Designing a minibinder for a Nitrososphaerota DNA polymerase

Target sequence: METLNLGDIHGIGKKTQQKLAEENIETISQAKSLDIFALINMFGRKSGTYIYNAIRGIDDEPVTIRAPMLQLSKISTLTEDSVDYAFLEKSLLVLCEKLHLSILKENRMFRSVGIHLTQDDLSTKTRSRMLRNPTLSLDELKKVSRQLLKEALEDQSALIRRLGVKVSELSDIEGQSDITSYF

Starting binder: NLVYSMWPQMEALMERLEELKKDGSPEQVAEAVKAVPELVEEVDEYDVGLDIDLIFYLLNLADIVAEKYKKKQ

Modelled complex:
């Protein structure tokens, strides 16, 4: 009986082989019996999905040219489902702070703010607003996000499970007419 | 020349969840449900231009699969 060696697959090293062997998986044929989620549970999403494809001969496409981002976002699943504005606002503002770190890292202004809500029936509700001028302002991000949340909740009775905040309509800082005012 | 390395992986996860929603063994569903916390953790690190709607779709689909199989138990 002939068995193929998992070590012959690029990116599958000795530690990965050892962990699979602990689960009685030593051949490519045996490894193919694992569901993609089993591999994610064993190795994490990035490594697990790589292994899943690699044992099937599916090419991993490398990132060779980085395109400009069209949007940035942050998402949170709430610790408990809620319709309480104060709780939701607090969670939203934390997301705004995390998102703003990403905005500063990319060094691009945004002109649109959006929020996304997942309700307890798993339906999604969205609100967005175009700003008059592009900005980098955390205070403006928080202000607009707060307004959108209030509007989204005005006639809401379903509990909210997940929040998302995004910025879009991104632009470079250079060439803006009132640069000194965007902070 | 636009290449998002994370998107093909997200598509594979969504496709598998759709399969499990229709026809999945208890063991397959349990593995998918166990992976959800890792998926949520990975989403919190996404700032590379992934569409927020697609991320929400993935997480909501995982919850639908989990709830469907809880009802059958």
């Amino acid at each position: 009986m002939e068995t193929l060696n998992l070590g012959d697959i690029h990116g599958i090293g000795k530690k990965t082989q050892q962990k699979l062997a602990e689960e009685n998986i030593e051949t490519i044929s045996q490894a193919k019996s694992l569901d993609i989620f089993a591999l994610i549970n064993m190795f994490g999403r990035k490594s697990g999905t790589y292994i899943y494809n690699a044992i099937r001969g599916i090419d991993d496409e490398p990132v060779t040219i980085r395109a400009p981002m069209l949007q940035l976002s942050k998402i949170s699943t709430l610790t408990e489902d809620s319709v309480d504005y104060a709780f939701l606002e607090k969670s939203l503002l934390v997301l705004c702070e995390k998102l703003h770190l990403s905005i500063l890292k990319e060094n691009r202004m945004f002109r649109s703010v959006g929020i996304h809500l997942t309700q307890d029936d798993l339906s999604t509700k969205t609100r967005s607003r175009m700003l008059r001028n592009p900005t980098l302002s955390l205070d403006e991000l928080k202000k607009v996000s707060r307004q959108l949340l209030k509007e989204a909740l005005e006639d809401q009775s379903a509990l909210i499970r997940r929040l998302g905040v995004k910025v879009s309509e991104l632009s470079d800082i250079e060439g803006q007419s009132d640069i000194t005012s965007y902070f | 020349n636009l290449v998002y390395s994370m998107w093909p992986q997200m598509e594979a996860l969504m496709e598998r969840l759709e399969e499990l929603k229709k026809d999945g063994s208890p063991e397959q569903v349990a593995e998918a449900v166990k992976a959800v916390p890792e998926l949520v953790e990975e989403v919190d690190e996404y700032d590379v231009g992934l569409d927020i709607d697609l991320i929400f779709y993935l997480l909501n689909l995982a919850d639908i699969v989990a709830e469907k199989y809880k009802k059958k138990q």

The target is a DNA-directed DNA polymerase from Nitrososphaerota, possibly a single domain of it. Helix 3 of the 73-residue binder lies across target strands bearing Ser73, Ile75, His116, Leu122, Arg161 and Arg162. Helices 1 and 2 meet a second target patch around Ile36, Phe37 and Asn41. Every structure and binding outcome here comes from prediction, with nothing measured. Each design edits the parent, the best binder so far.

1. R16A/A35E/L59K underperforms the starting binder badly in silico, and no reliable binding pose emerges. In the parent, Arg16 forms a salt bridge with the target's Asp35, Ala35 rests on the target's Phe37, and Leu59 lies against the target's Arg162. The edits remove an ion pair, put charge beside an aromatic ring and bring two positive groups together. Any of these could be responsible.

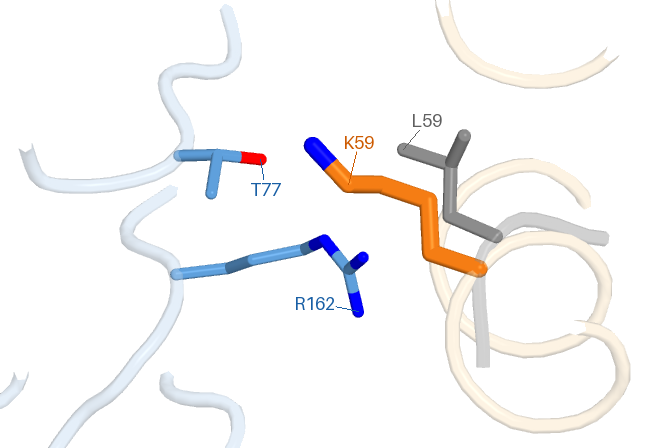
L59K near the target's Thr77 and Arg162, overlaid on the parent's pose, with the old side chain gray, the new one orange and target residues blue. Here and below, any dashes link polar atoms that lie close in one sampled model; the text follows the consensus of the predictions, so the two can differ.

2. Y46A/D51M/I64V also underperforms by a wide margin in silico, leaving the binder's placement uncertain. The parent's Tyr46 and Asp51 only graze the target's Arg45 and Gln71, while its Ile64 contacts the target's Leu122. These modest contacts do not explain so large a loss.

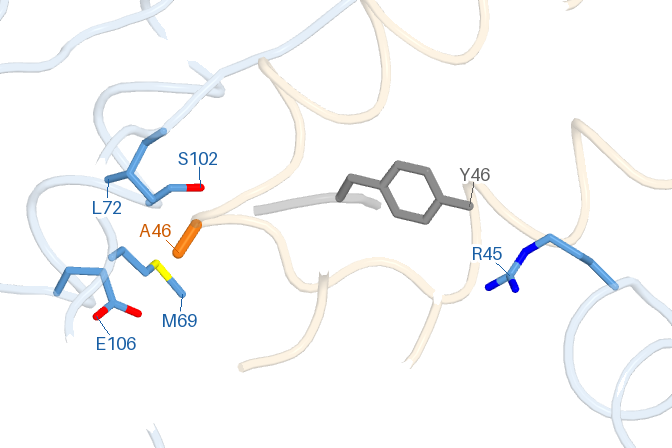
Y46A overlaid on the parent's pose, with the target's Arg45, Met69, Leu72, Ser102 and Glu106.

3. L20V/A32Y/I52Y roughly matches the parent in silico and is not kept. On helix 3, Tyr52 retains isoleucine's contacts, reaches the target's Val165 and Lys166, and hydrogen-bonds to the backbone of its His116. The pose shifts, and binder positions 20 and 32 leave the target's Phe37. There seems to be room for a ring at 52, though gains and losses may cancel.

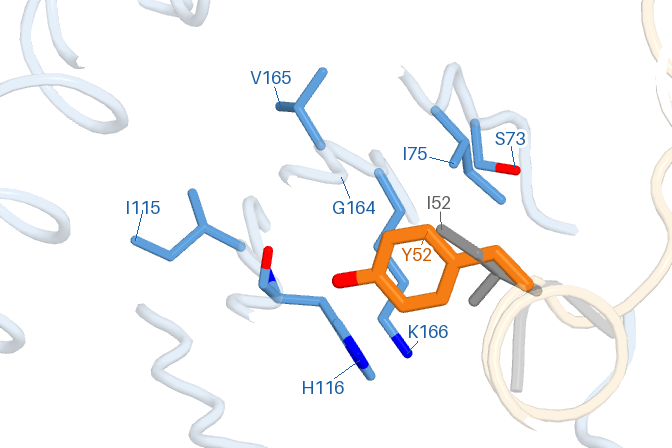
I52Y among the target's Ser73, Ile75, His116 and Lys166, with the parent overlaid on the new pose.

4. S5W/I55K/F56M outperforms the parent by a wide margin in silico and takes its place. On helix 3, Lys55 preserves isoleucine's contact with the target's Ile75 and adds hydrogen bonds to the side chain and backbone of its Ser73. Met56 covers less than phenylalanine did but stays against the target's Ile75, His116 and Arg162. Trp5 only skims the surface. Lysine's greasy stem and polar tip plausibly suit this mixed site, but the credit cannot be divided.

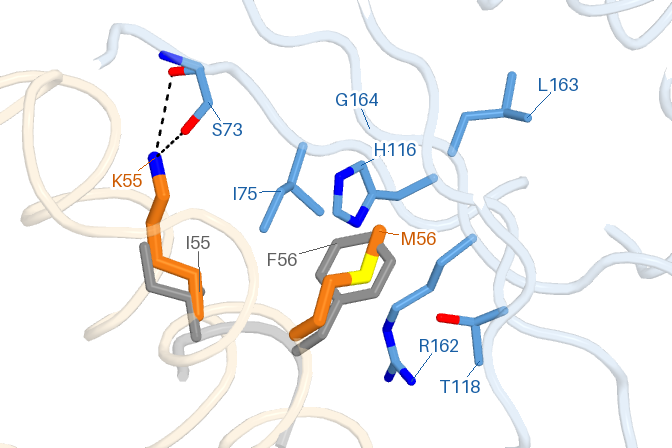
F56M and I55K beside the target's Ser73, Ile75, His116 and Arg162.

5. With R16M/V48I/I64K, the design holds level in silico, and the parent stays. Met16 gives up the salt bridge to the target's Asp35, Ile48 brushes its Met69, and Lys64 contacts its Leu122 as isoleucine did. In the shifted pose, the binder's Asp51 and Asn60 gain hydrogen bonds. The salt bridge therefore appears dispensable, or at least replaceable.

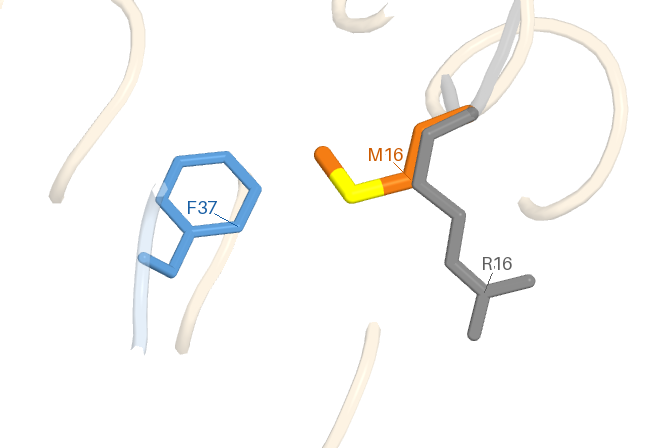
R16M near the target's Phe37, with the parent overlaid on the new pose.

6. Y46N/D53E outperforms the parent in silico, and both edits carry forward. Binder position 46 has no stable contact before or after. At the start of helix 3, Asp53's hydrogen bond to the target's His116 gives way to a salt bridge from Glu53 to its Lys166, probably thanks to the longer side chain. The binder's Asp51 and Asn60 also gain hydrogen bonds to the target's Gln71 and Thr118, although Asn60 loses one to the Leu122 backbone.

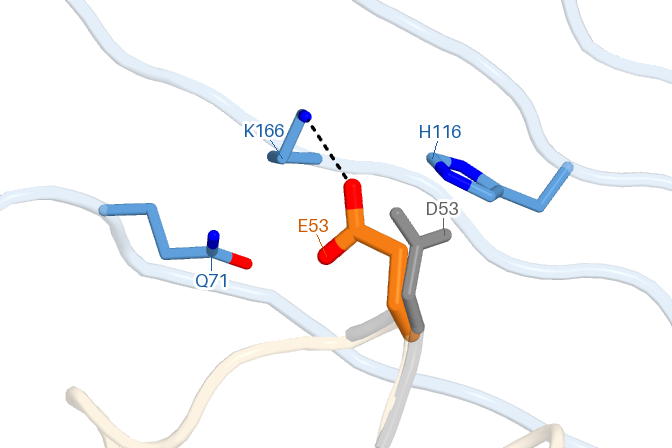
D53E with the target's Gln71, His116 and Lys166.

7. E31D/L50Y/L59I underperforms sharply in silico. The shorter Asp31 on helix 2 loses glutamate's contacts with the target's Phe37, Ala38 and Asn41. Tyr50 remains peripheral, and Ile59 touches the target's Ile75 as well as Arg162. The pose moves and helix 1 loses contacts, but no single cause stands out.

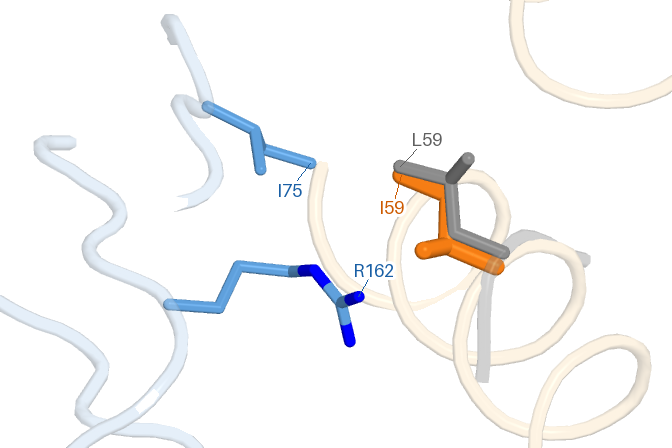
L59I beside the target's Ile75 and Arg162, with the parent overlaid on the new pose.

8. K34L/E53M underperforms the parent in silico. Leu34 drops lysine's contact with the target's Asn41, and the pose shifts. Met53 lies against the target's Thr124 but cannot pair with its Lys166. Together with design 6, this suggests that a long acidic side chain suits binder position 53.

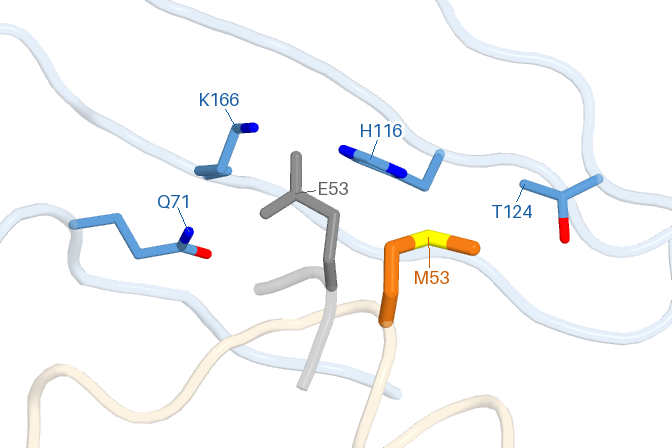
E53M with the target's Gln71, His116, Thr124 and Lys166.

9. For L20R/L50R, the result in silico is severe underperformance. Arg20 loses leucine's contact with the target's Phe37. In the binder's loop, Arg50 gains contacts with the target's Met69, Leu72 and Ser73 backbone, yet the pose shifts and other contacts break. Added positive charge may be unwelcome on a target surface rich in lysine and arginine.

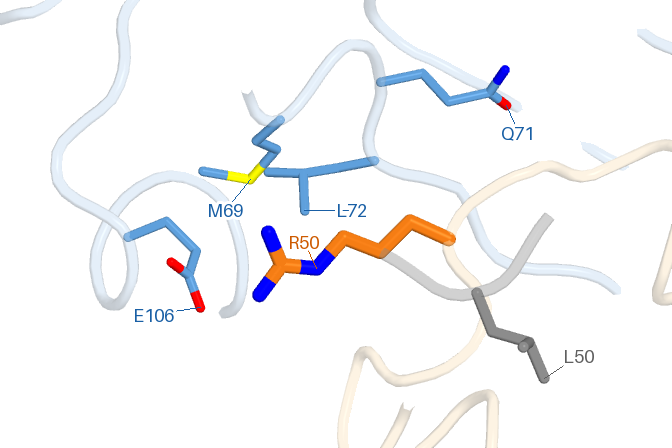
L50R near the target's Met69, Gln71, Leu72 and Glu106, with the parent overlaid on the new pose.

10. L2V/D51N/K55S underperforms in silico. Val2 loses only a glancing contact. Asn51 lacks aspartate's hydrogen bond to the target's Gln71, while Ser55 no longer bonds to its Ser73 and scarcely reaches Ile75. Serine is probably too short to do lysine's job, though the edit at 51 may matter as much.

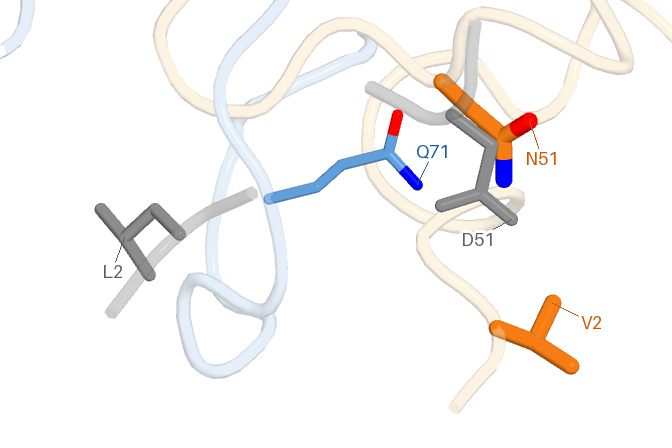
L2V and D51N, with the target's Gln71 drawn and the parent overlaid on the new pose.

11. D44F/G49H/L59Q likewise underperforms the parent in silico. Phe44 on helix 2 still touches the target's Ile75 but forfeits aspartate's hydrogen bonds with Lys74 and the Ile75 backbone. His49 gains a hydrogen bond to the target's Glu106, and Gln59 stays against its Arg162. The new bond may not repay the lost polar anchor at 44.

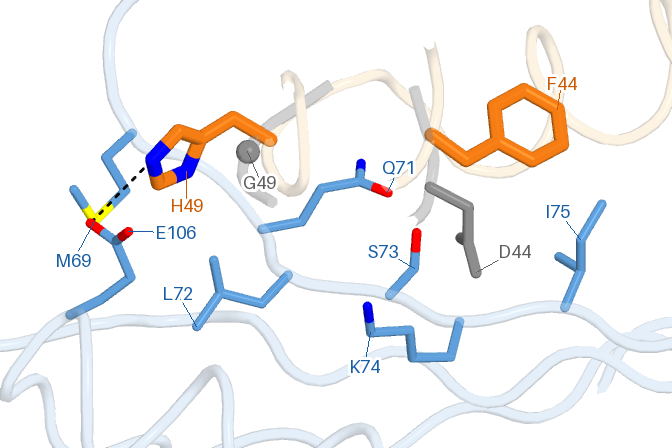
G49H and D44F near the target's Met69, Lys74, Ile75 and Glu106.

12. L13Q/Q28T/I64L is about even with the parent in silico and is set aside. Gln13 abandons leucine's contacts with the target's Ile36, Phe37 and Ile40, Thr28 makes no lasting contact, and Leu64 stays on the target's Leu122. As the pose shifts, the binder's Asp47 engages the target's Lys74 and Ser102. The hydrophobic contacts of helix 1 thus seem nonessential.

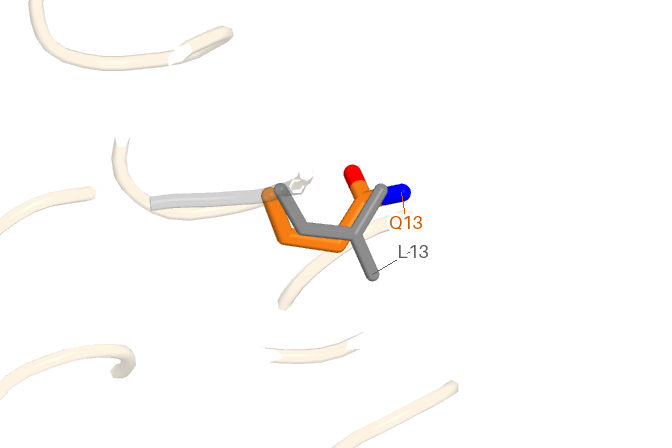
L13Q, with the parent overlaid on the new pose and no target residue near enough to draw.

13. In silico, L17F/L59Y/D63E underperforms the parent. Phe17 loses leucine's contact with the target's Phe37 in a shifted pose. Tyr59 still meets the target's Arg162, and Glu63 keeps aspartate's salt bridges to Arg161 and Arg162. With helix 3 so well preserved, the contacts offer no clear explanation.

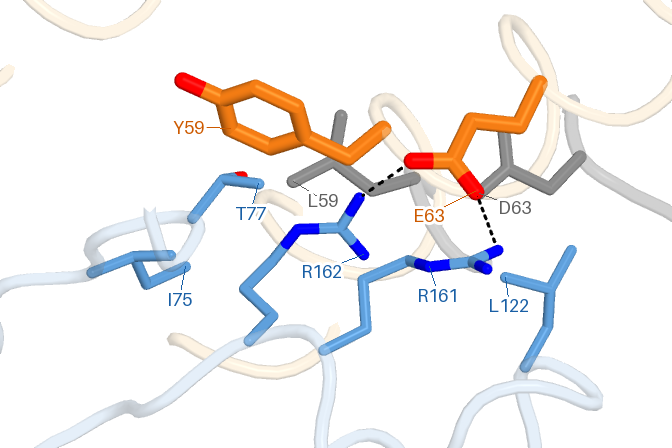
D63E and L59Y beside the target's Ile75, Leu122, Arg161 and Arg162.

14. E45D/I52T underperforms heavily in silico. Binder position 45 grazes the target's Lys74 with either acid. Thr52 adds hydrogen bonds to the target's Gln71 and Ser73 but loses isoleucine's reach to Gly164 and Lys166, and the pose moves. Since tyrosine is tolerated in design 3, position 52 probably needs bulk more than extra hydrogen bonds.

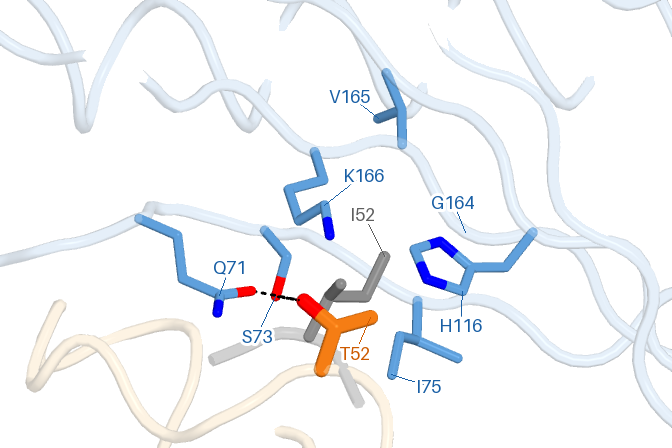
I52T among the target's Gln71, Ser73, Ile75, His116, Gly164 and Lys166.

15. P8Q/L50I/L59E outperforms the parent in silico and is kept. Gln8 makes no stable contact, and Ile50 only brushes the target's Ser73. Glu59 preserves leucine's contact with the target's Arg162 and adds a salt bridge to it. The pose shifts, the binder's Asp47 engages the target's Lys74 and Ser102, and helix 1 loses contacts. Charge pairing is a plausible reason for the gain, since designs with lysine, isoleucine, glutamine or tyrosine at 59 all lose, though each carries other edits.

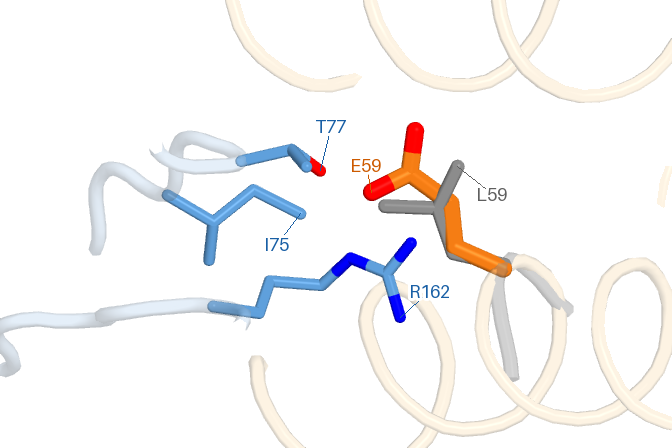
L59E beside the target's Ile75, Thr77 and Arg162, with the parent overlaid on the new pose.

Design 15 is the best overall. It carries S5W/P8Q/Y46N/L50I/D53E/I55K/F56M/L59E, far outperforms the starting binder in silico, and has a confidently predicted interface.

Final binder: NLVYWMWQQMEALMERLEELKKDGSPEQVAEAVKAVPELVEEVDENDVGIDIELKMYLENLADIVAEKYKKKQ

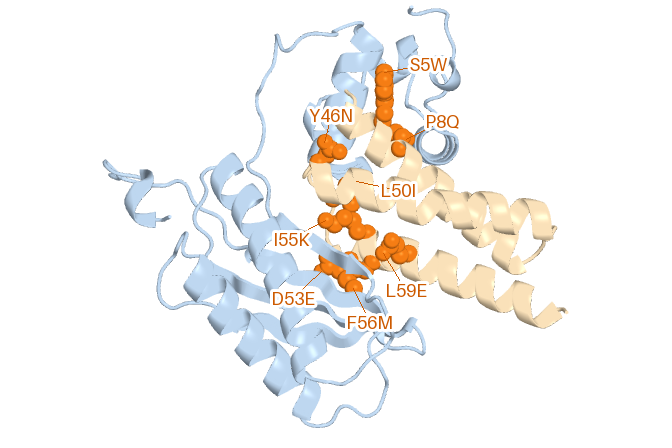
The whole final complex, with the target pale blue, the binder pale orange and side chains that differ from the start as orange spheres.

The predictions favor a binder that grips the target's strands with helix 3 and the residues just before it, while the patch around the target's Phe37 appears optional. At the center, they favor a bulky side chain at binder position 52 and methionine at 56, both against the target's Ile75 and His116. Lysine at 55 reaches the target's Ser73, asparagine at 60 bonds to its Thr118 and Arg162, and a side chain with a sizable aliphatic portion at 64 covers its Leu122.

Around this center, the models favor acids. The binder's Asp44 and Asp47 meet the target's Lys74, Asp51 meets Gln71, Glu53 meets Lys166, and Glu59, Asp63 and Glu67 meet the Arg161 and Arg162 pair. The predictions argue against removing the acids at 44, 51 or 53, shrinking 52 or 55, and placing positive charge at 50 or 59. Because every design combines edits, each of these preferences remains an inference.